Swaps in a nanobody against RibD: worked questions

The target is the riboflavin biosynthesis protein RibD from Streptomyces, possibly a single domain of it. The binder is a nanobody, and both chains are numbered sequentially from their first residue.

Target sequence: MGYIASGISMSLDGFVTGPGPTRERPLGARGGALRRWLDEPMATGDRVLLAGMRARTGAVVMGRNGYAPYEGGTAGPLGPTPCVVLTHTPPKPDEVGAPEVFTFVTGGIGEALERAGELAGGKDVVLHGASPVQQALRAGLVDELCVSLTPVILGSGTRLFDNLEGVHVQLERLQVVMSPGVTHLRFLVSR
Starting nanobody, the first template: QVQLQESGGGLVQAGSSLRLACAATGSDFLIRGMGWYRQAPGKQRGMVAIIKSSGRISYADSVKGRFTISRDNAKNTVYLQMNSLKPEDTATYYCHARVYYLWSPPPQPADYWGQGTQVTVSS

Modelled complex:
Amino acid sequence: MGYIASGISMSLDGFVTGPGPTRERPLGARGGALRRWLDEPMATGDRVLLAGMRARTGAVVMGRNGYAPYEGGTAGPLGPTPCVVLTHTPPKPDEVGAPEVFTFVTGGIGEALERAGELAGGKDVVLHGASPVQQALRAGLVDELCVSLTPVILGSGTRLFDNLEGVHVQLERLQVVMSPGVTHLRFLVSR
Amino acid sequence: QVQLQESGGGLVQAGSSLRLACAATGSDFLIRGMGWYRQAPGKQRGMVAIIKSSGRISYADSVKGRFTISRDNAKNTVYLQMNSLKPEDTATYYCHARVYYLWSPPPQPADYWGQGTQVTVSS
């Protein structure tokens, strides 16, 4: 059952990076605030929510920018969990450090999600990054949304809910998890 | 507790059509996805068609183009229109629902199955 979900930290004003993201600073200036809730020790509610999401995840879909921190490495963002990278410029095979983890597709978000669904073994496919989420929302391919709302205003950067002109999505609230560093909001997409 | 009530099975000749229905009843749940699995004697239960709360649909390759799943949200009911039936479609068809219970924090997905309805396709 190939359910497609997202999970991403964002600022109160909707950014998933601060200004000027680079390969060396992928969250941009001041973007560390978006991930501070992940620092040890994690709040119990945050840890339980994240563990539950990881347990349900059978594959990840990301863009080229999402892949960049893992180039040449031995694992993906969820260790050995399969990752499908949507890119027009796939790396040469000898440049991939974990070829058993990463699969590269060039045919768009629909192809990426189909491939990830095959790899997920009946578990969820998770979208990683603003661009895959935006593309999947525009295509009507998102089943669940989770945003981890952090208590920061960044003012600029990469906006999660952008490029969605004409998109109207109804949401059912599944869960709210609150801790001092973050508020998690989980939604089921309904039509 | 969620309960699933199936209807619509039977014995038909190859090339015929059948329509299955499944209604979900109960309180305090959200349907994540609903649909149909089938099991022939000596075989494993396999997915036939699933419609998700988002409206996204998945079909088994063996039924694509012949079977159509649809949903009536007001009745929490899914329908499986089975056209151009083949003897290979003979099986017990089970309604399946995956739901979230909202009163059980954290909400946990749970699977529910109907009692099954027999579909037999003779040549």

Every structure, contact and binding outcome below is computed, not measured in an experiment. "The template" always means the best design so far, and each variant is built from it.

1. In the template, I31 (CDR1) only grazes the target's L188. Y100 (CDR3) hydrogen-bonds to the target's E144 and R186 and packs against E144 and L174. The variant combines I31T and Y100F. True or false: it is predicted to bind the target less tightly than the template does.
Result: True; it is predicted to bind far less tightly, and the template stays. The model finds no reliable placement for the variant, so its new contacts can't be read. Phenylalanine lacks tyrosine's hydroxyl and can't replace its side-chain hydrogen bonds, which may matter here, but the two swaps came together and their effects can't be separated.

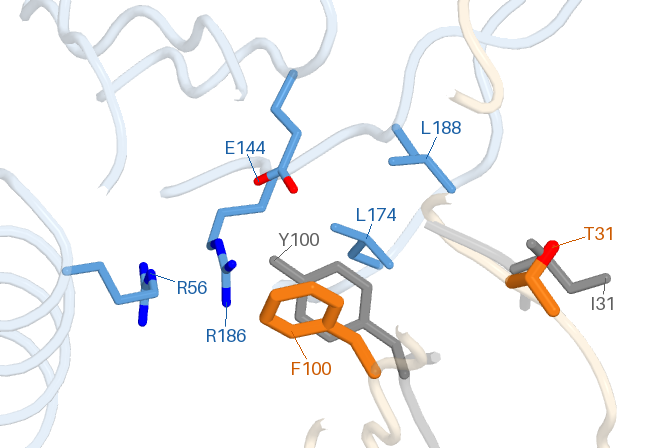
Close-up of I31T and Y100F laid onto the earlier design's pose, with the old side chains gray, the new ones orange and the target's R56, E144, L174, R186 and L188 blue. The close-ups each come from a single predicted structure, whose polar contacts are dashed; some don't hold up in repeat predictions, and the text doesn't count them.

2. L102 (CDR3) lies lightly against the target's R173 and L174. Would L102M be expected to tighten or loosen the grip on the target?
Result: Neither, likely; the variant is predicted to bind about as well, and the template is kept. M102 now packs against L174, and the binder's K52 gains a hydrogen bond to the backbone of the target's M1. Both side chains are hydrophobic and similar in size, which probably explains the small effect.

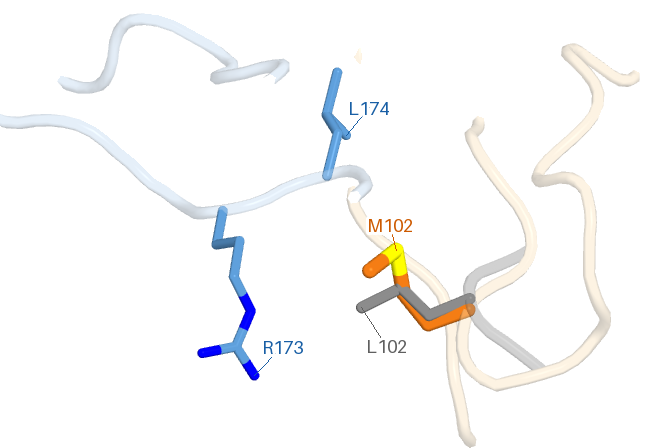
Close-up of L102M beside the target's R173 and L174.

3. L30 (CDR1) packs against the target's L188, while R98 (CDR3) just brushes Y3. The variant carries L30R and R98H. In terms of predicted binding, is it an improvement or a regression over the template?
Result: An improvement, by the prediction, so R30 and H98 enter the template. R30 forms a salt bridge with the target's E172 and packs against L174; H98 still just brushes Y3. Elsewhere, Y100 now packs on L188, P106 on V48, and Q108 hydrogen-bonds to the target's R56, while S53 loses its packing on L188. The new pairing of opposite charges at position 30 is a plausible source of the gain, though R98H isn't tested alone.

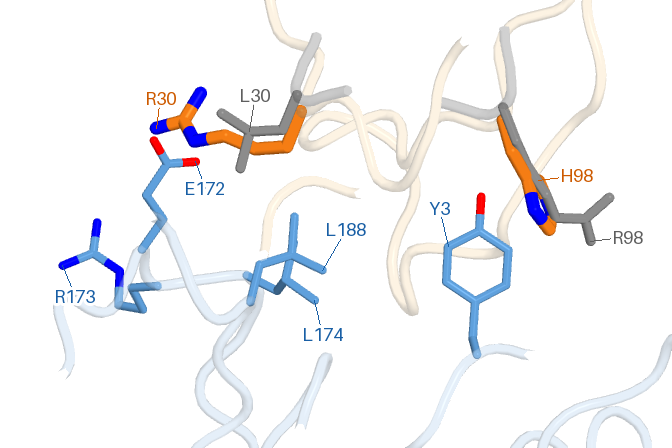
Close-up of L30R and R98H with the target's Y3, E172, R173, L174 and L188.

4. Two CDR2 serines run along the target's 188–191 strand. The S53 side chain hydrogen-bonds to the backbone of V189, and its backbone pairs with that of R191. S54 hydrogen-bonds to D143, packs on D143 and V189, and makes backbone hydrogen bonds to V189 and R191. Is predicted binding lower or higher after S53T and S54D?
Result: Lower, by a large margin in the prediction, so both serines stay. The variant has no trustworthy modelled pose. D54 would bring a negative charge to the target's own negative D143, a likely source of repulsion, but S53T may share the blame.

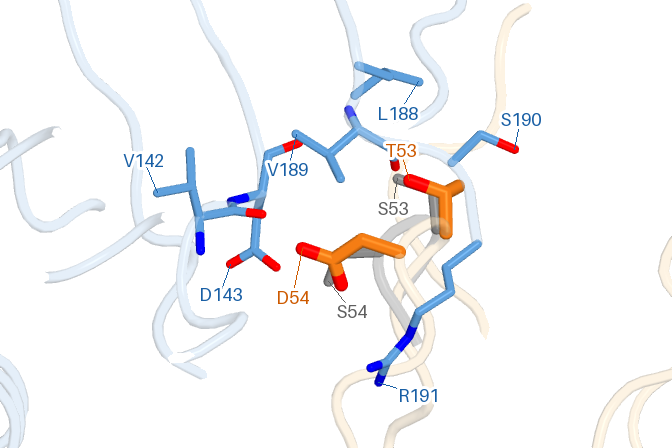
Close-up of S53T and S54D laid onto the earlier design's pose, near the target's V142, D143, L188, V189, S190 and R191.

5. In CDR3, L102 now packs on the target's L174, and P109 packs on its R56. The variant makes the swaps L102A and P109K. True or false: it is predicted to bind less tightly than the template.
Result: True; predicted binding is far weaker, and the template is unchanged. A102 only skims L174, and K109 has no lasting contact. The damage spreads: R30 no longer packs on L174, Y100 no longer packs on E144, and the binder's R32 moves out of range of the target's R56. Alanine probably offers too little surface, and lysine brings positive charge towards a positive arginine; the pair doesn't show which matters more.

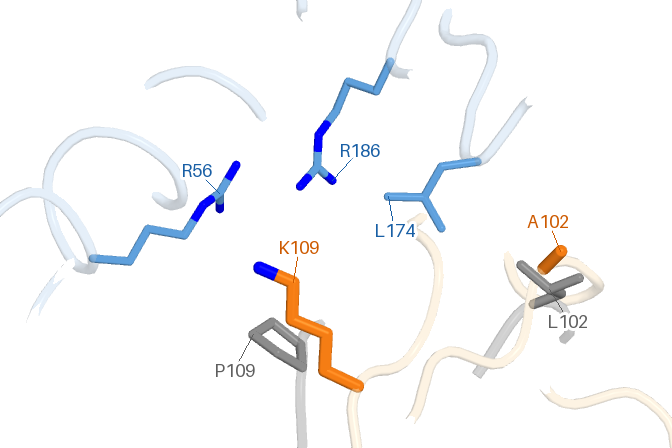
Close-up of L102A and P109K with the target's R56, L174 and R186.

6. I50 (CDR2) packs on the target's M1, and nearby G55 lightly meets R191. Would I50W plus G55D be expected to tighten or loosen the grip?
Result: Loosen it; the variant is predicted to bind less well and is set aside. There are local gains: W50 keeps M1 and adds a hydrogen bond to Y3, D55 packs on R191, K52 forms a salt bridge with D143, and H98 hydrogen-bonds to Y3. But S53, S54 and the framework residue R71 all lose hydrogen bonds to R191. Tryptophan's bulk may have shifted the loop, though G55D could also contribute.

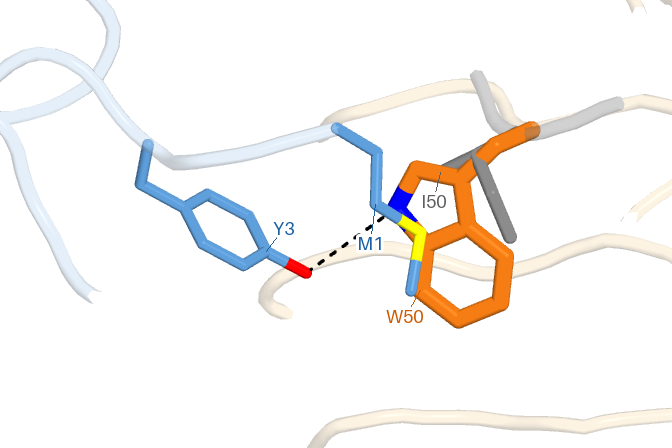
Close-up of I50W with the target's M1 and Y3.

7. P107 (CDR3) packs on the target's Q175. The variant has one swap, P107V. In terms of predicted binding, is it an improvement or a regression?
Result: An improvement, according to the model, and V107 joins the template. The packing on Q175 remains, and the backbone at 107 now hydrogen-bonds to the target's R186. Proline's ring limits hydrogen bonding by its own backbone, and valine lifts that limit, which probably accounts for the new bond. As the only swap made, P107V can be credited with the gain.

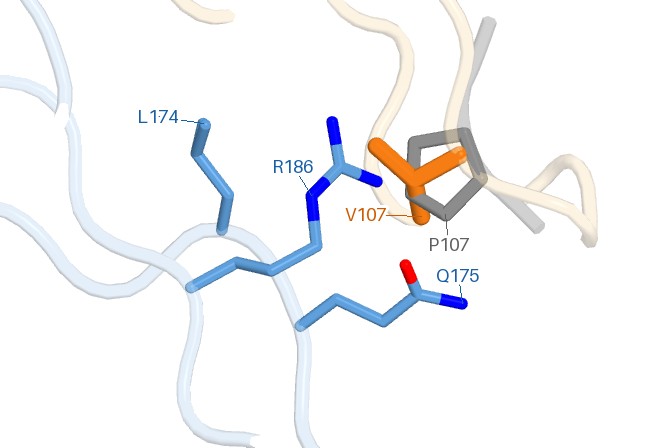
Close-up of P107V with the target's L174, Q175 and R186.

8. K52 (CDR2) hydrogen-bonds to the backbone of the target's M1 and G2 and packs on Y3. W103 (CDR3) has no stable contact with the target. Is predicted binding lower or higher after K52R and W103G?
Result: Higher, so R52 and G103 are carried forward. R52 keeps all of K52's contacts and adds packing on D143; G103, like W103, touches nothing steadily. The binder's R56 gains a hydrogen bond to the backbone of G2 but loses its packing on D143, and P106 leaves V48. Arginine's broader positive group may suit the negative D143, but the contribution of W103G is unknown.

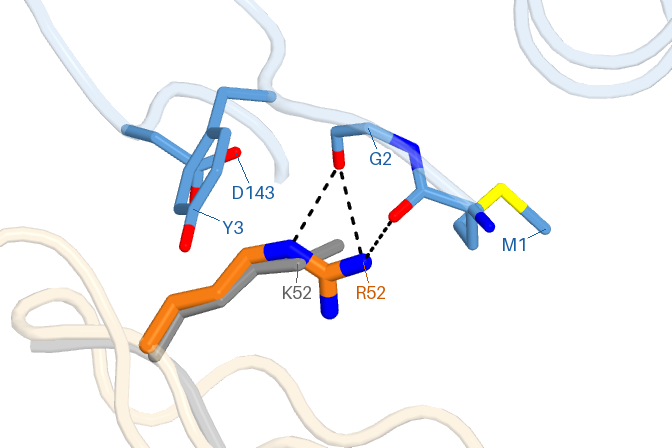
Close-up of K52R with the target's M1, G2, Y3 and D143.

9. R52 now holds the backbone of the target's M1 and G2 and packs on Y3 and D143, while S58, also in CDR2, packs on M1. The variant makes the swaps R52L and S58D. True or false: it is predicted to bind less tightly than the template.
Result: True; predicted binding is weaker, and R52 and S58 remain. L52 packs on M1 and Y3 but makes no hydrogen bonds. D58 still packs on M1 and gains a hydrogen bond to its backbone, R56 packs on M1 and D143, and H98 hydrogen-bonds to Y3. These gains don't make up the difference, perhaps because leucine has neither the charge nor the polar groups of arginine.

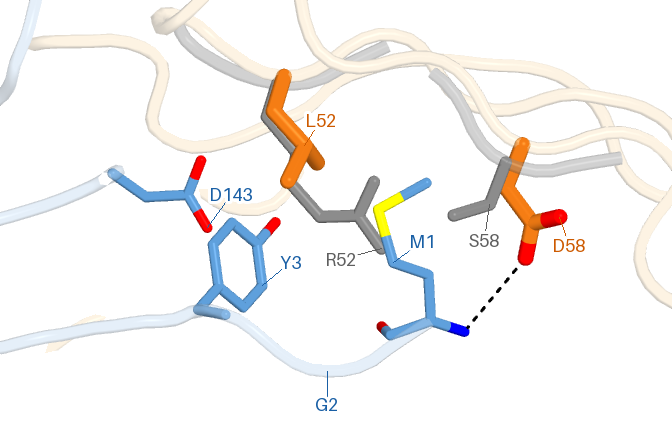
Close-up of R52L and S58D with the target's M1, G2, Y3 and D143.

10. S53 still hydrogen-bonds through its side chain to the backbone of V189 and pairs backbone to backbone with R191; L102 packs on L174. Would S53Q with L102Y be expected to tighten or loosen the grip?
Result: Loosen it, the model predicts, and the template stands. Q53 hydrogen-bonds to the target's E172 and S190, packs on S190 and keeps the R191 pairing, but loses the bond to V189. Y102 only glances against R173 and L174, and R30 no longer packs on L174, though P106 regains V48. Glutamine's extra length may carry it past V189; how much each swap costs is unclear.

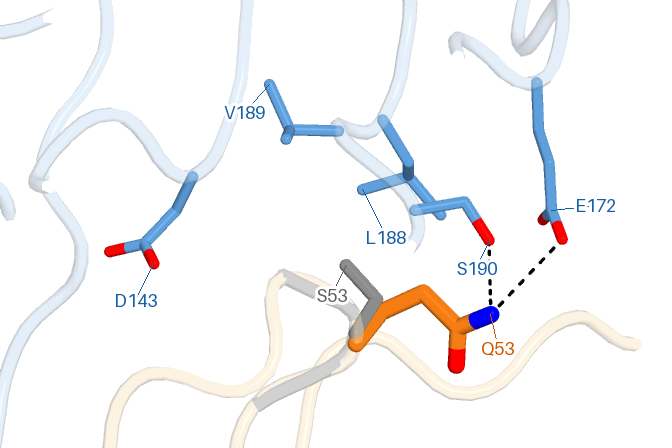
Close-up of S53Q with the target's D143, E172, L188, V189 and S190.

11. The binder's R32 (CDR1) forms salt bridges with the target's D124 and E144 and packs on Y3, despite sitting near the target's like-charged R56. The binder's own R56 (CDR2) forms a salt bridge with D143, hydrogen-bonds to the backbone of G2 and packs on I4 and L141. In terms of predicted binding, is R32V plus R56I an improvement or a regression?
Result: A regression, and a large one in the prediction; both arginines stay. No dependable pose emerges. Valine and isoleucine carry no charge, so neither can form the salt bridges, which probably explains much of the loss. Which arginine matters more is left open.

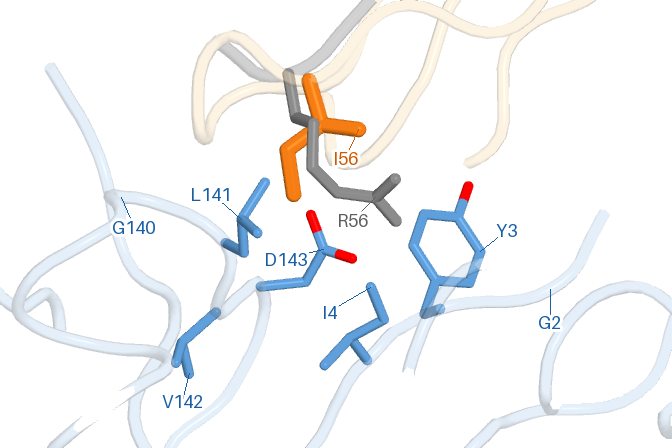
Close-up of R56I with the target's G2, Y3, I4, G140, L141, V142 and D143.

12. Two CDR2 serines change together: S53, bonded to V189 and R191 as before, and S58, which packs on M1. Is predicted binding lower or higher after S53T and S58W?
Result: Lower, and by a wide margin in the model, so the template is retained. The modelled placement is too uncertain to read contacts from. Tryptophan is far larger than serine and may not fit beside M1, but S53T could also be responsible.

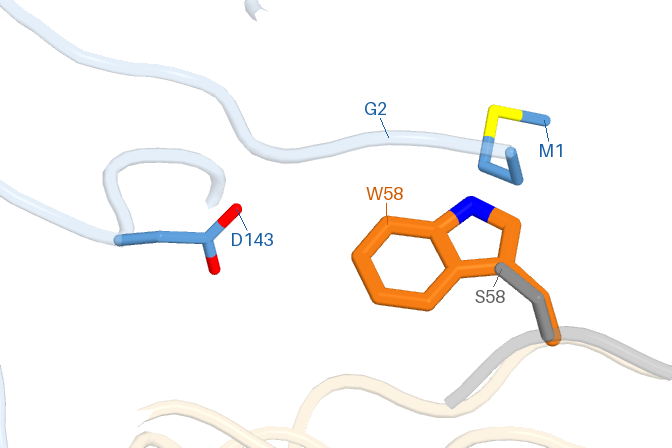
Close-up of S58W laid onto the earlier design's pose, with the target's M1, G2 and D143.

13. G33 (CDR1) has a slight contact with the target's Y3, and R52 keeps its hold on M1, G2, Y3 and D143. The variant carries G33E and R52Q. True or false: it is predicted to bind less tightly than the template.
Result: True; predicted binding is far weaker, and nothing carries forward. Again the model gives no pose worth interpreting. Glutamate adds bulk and negative charge where glycine has no side chain, and glutamine lacks arginine's positive charge; either could be harmful.

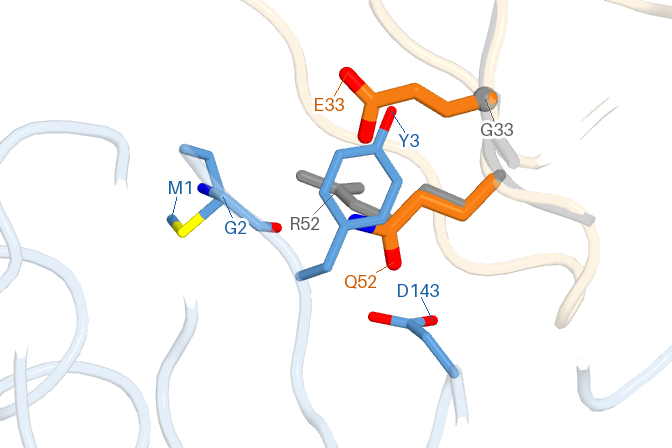
Close-up of G33E and R52Q laid onto the earlier design's pose, with the target's M1, G2, Y3 and D143.

14. Y100 hydrogen-bonds to E144 and R186 and packs on E144, L174 and L188. V107 packs on Q175, and its backbone hydrogen-bonds to R186. Would Y100F with V107Y be expected to tighten or loosen the grip?
Result: Loosen it; the variant is predicted to bind less well, and the template holds. F100 still packs on E144 and L174 but loses both hydrogen bonds and L188. Y107 reaches more of the target, packing on L49, Q175 and V177 while its backbone keeps R186. The missing hydroxyl at 100 is a likely cost that the wider packing doesn't repay, though the swaps aren't separated.

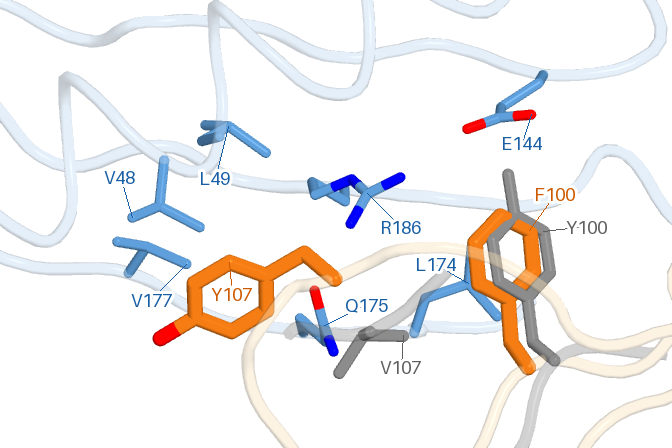
Close-up of Y100F and V107Y with the target's V48, L49, E144, L174, Q175, V177 and R186.

15. S58 packs on M1, and Y100 has the contacts just described. The variant makes the swaps S58F and Y100K. In terms of predicted binding, is it an improvement or a regression?
Result: A regression, again predicted to be large, so the template is unchanged. No firm pose is available. Lysine has no aromatic ring and would bring positive charge near the target's R186, a plausible problem even with E144 close by; S58F may add to it.

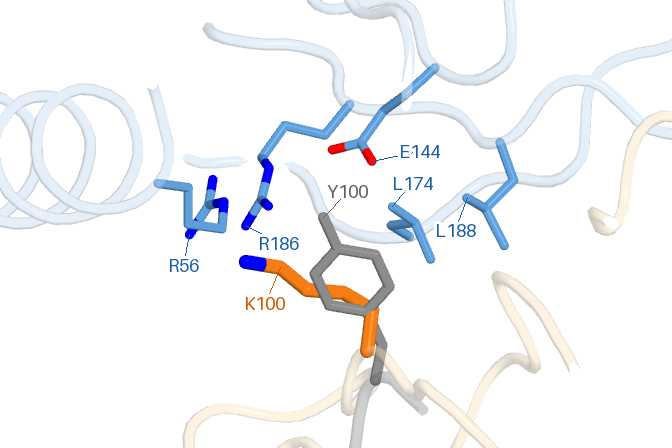
Close-up of Y100K laid onto the earlier design's pose, with the target's R56, E144, L174, R186 and L188.

The best design overall is the template as it stands after K52R and W103G. It differs from the start by L30R, K52R, R98H, W103G and P107V, and is predicted to bind far better.

Final nanobody: QVQLQESGGGLVQAGSSLRLACAATGSDFRIRGMGWYRQAPGKQRGMVAIIRSSGRISYADSVKGRFTISRDNAKNTVYLQMNSLKPEDTATYYCHAHVYYLGSPPVQPADYWGQGTQVTVSS

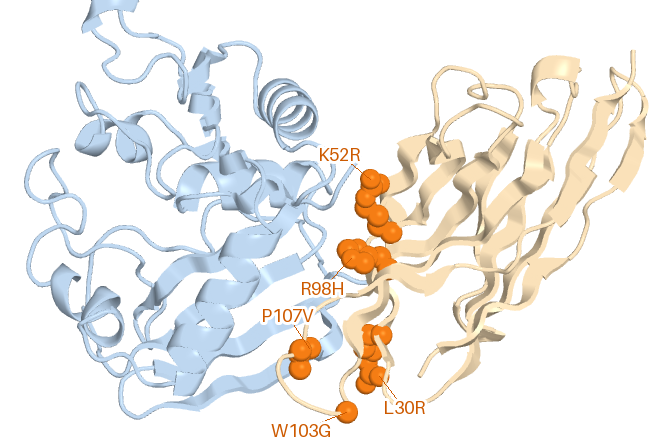
The whole final complex, with the target pale blue, the binder pale orange and the side chains that differ from the start shown as orange spheres.

What this target wants from a binder

The predictions favor positive side chains opposite the target's acidic residues. Arginine at 30 meets E172, at 32 it meets D124 and E144, and at 56 it meets D143. At 52, arginine holds the M1–Y3 stretch and D143; leucine and glutamine there both appear in weaker variants, each with a second swap. Positions 32 and 56 were changed only together, so their separate weights are unknown.

Position 100 favors tyrosine, which combines an aromatic ring with hydrogen bonds to E144 and R186. Phenylalanine, tried twice, and lysine both accompany losses, always with a partner swap. Position 102 favors a flexible hydrophobic side chain against L174: leucine and methionine are predicted to be about equal, while alanine and tyrosine appear only in weaker pairs. At 107, valine beats proline in a clean comparison, and its backbone bond to R186 is worth keeping.

Small serines seem to suit 53 and 54, which lie along the strand at V189 and R191, and 58, beside M1. Every replacement tried there sits in a weaker variant, though none was tested alone. The predictions advise against adding negative charge near D143, positive charge near the target's R56, or bulk in CDR2. They also warn that new contacts don't guarantee a better design: several weaker variants gained some while losing others.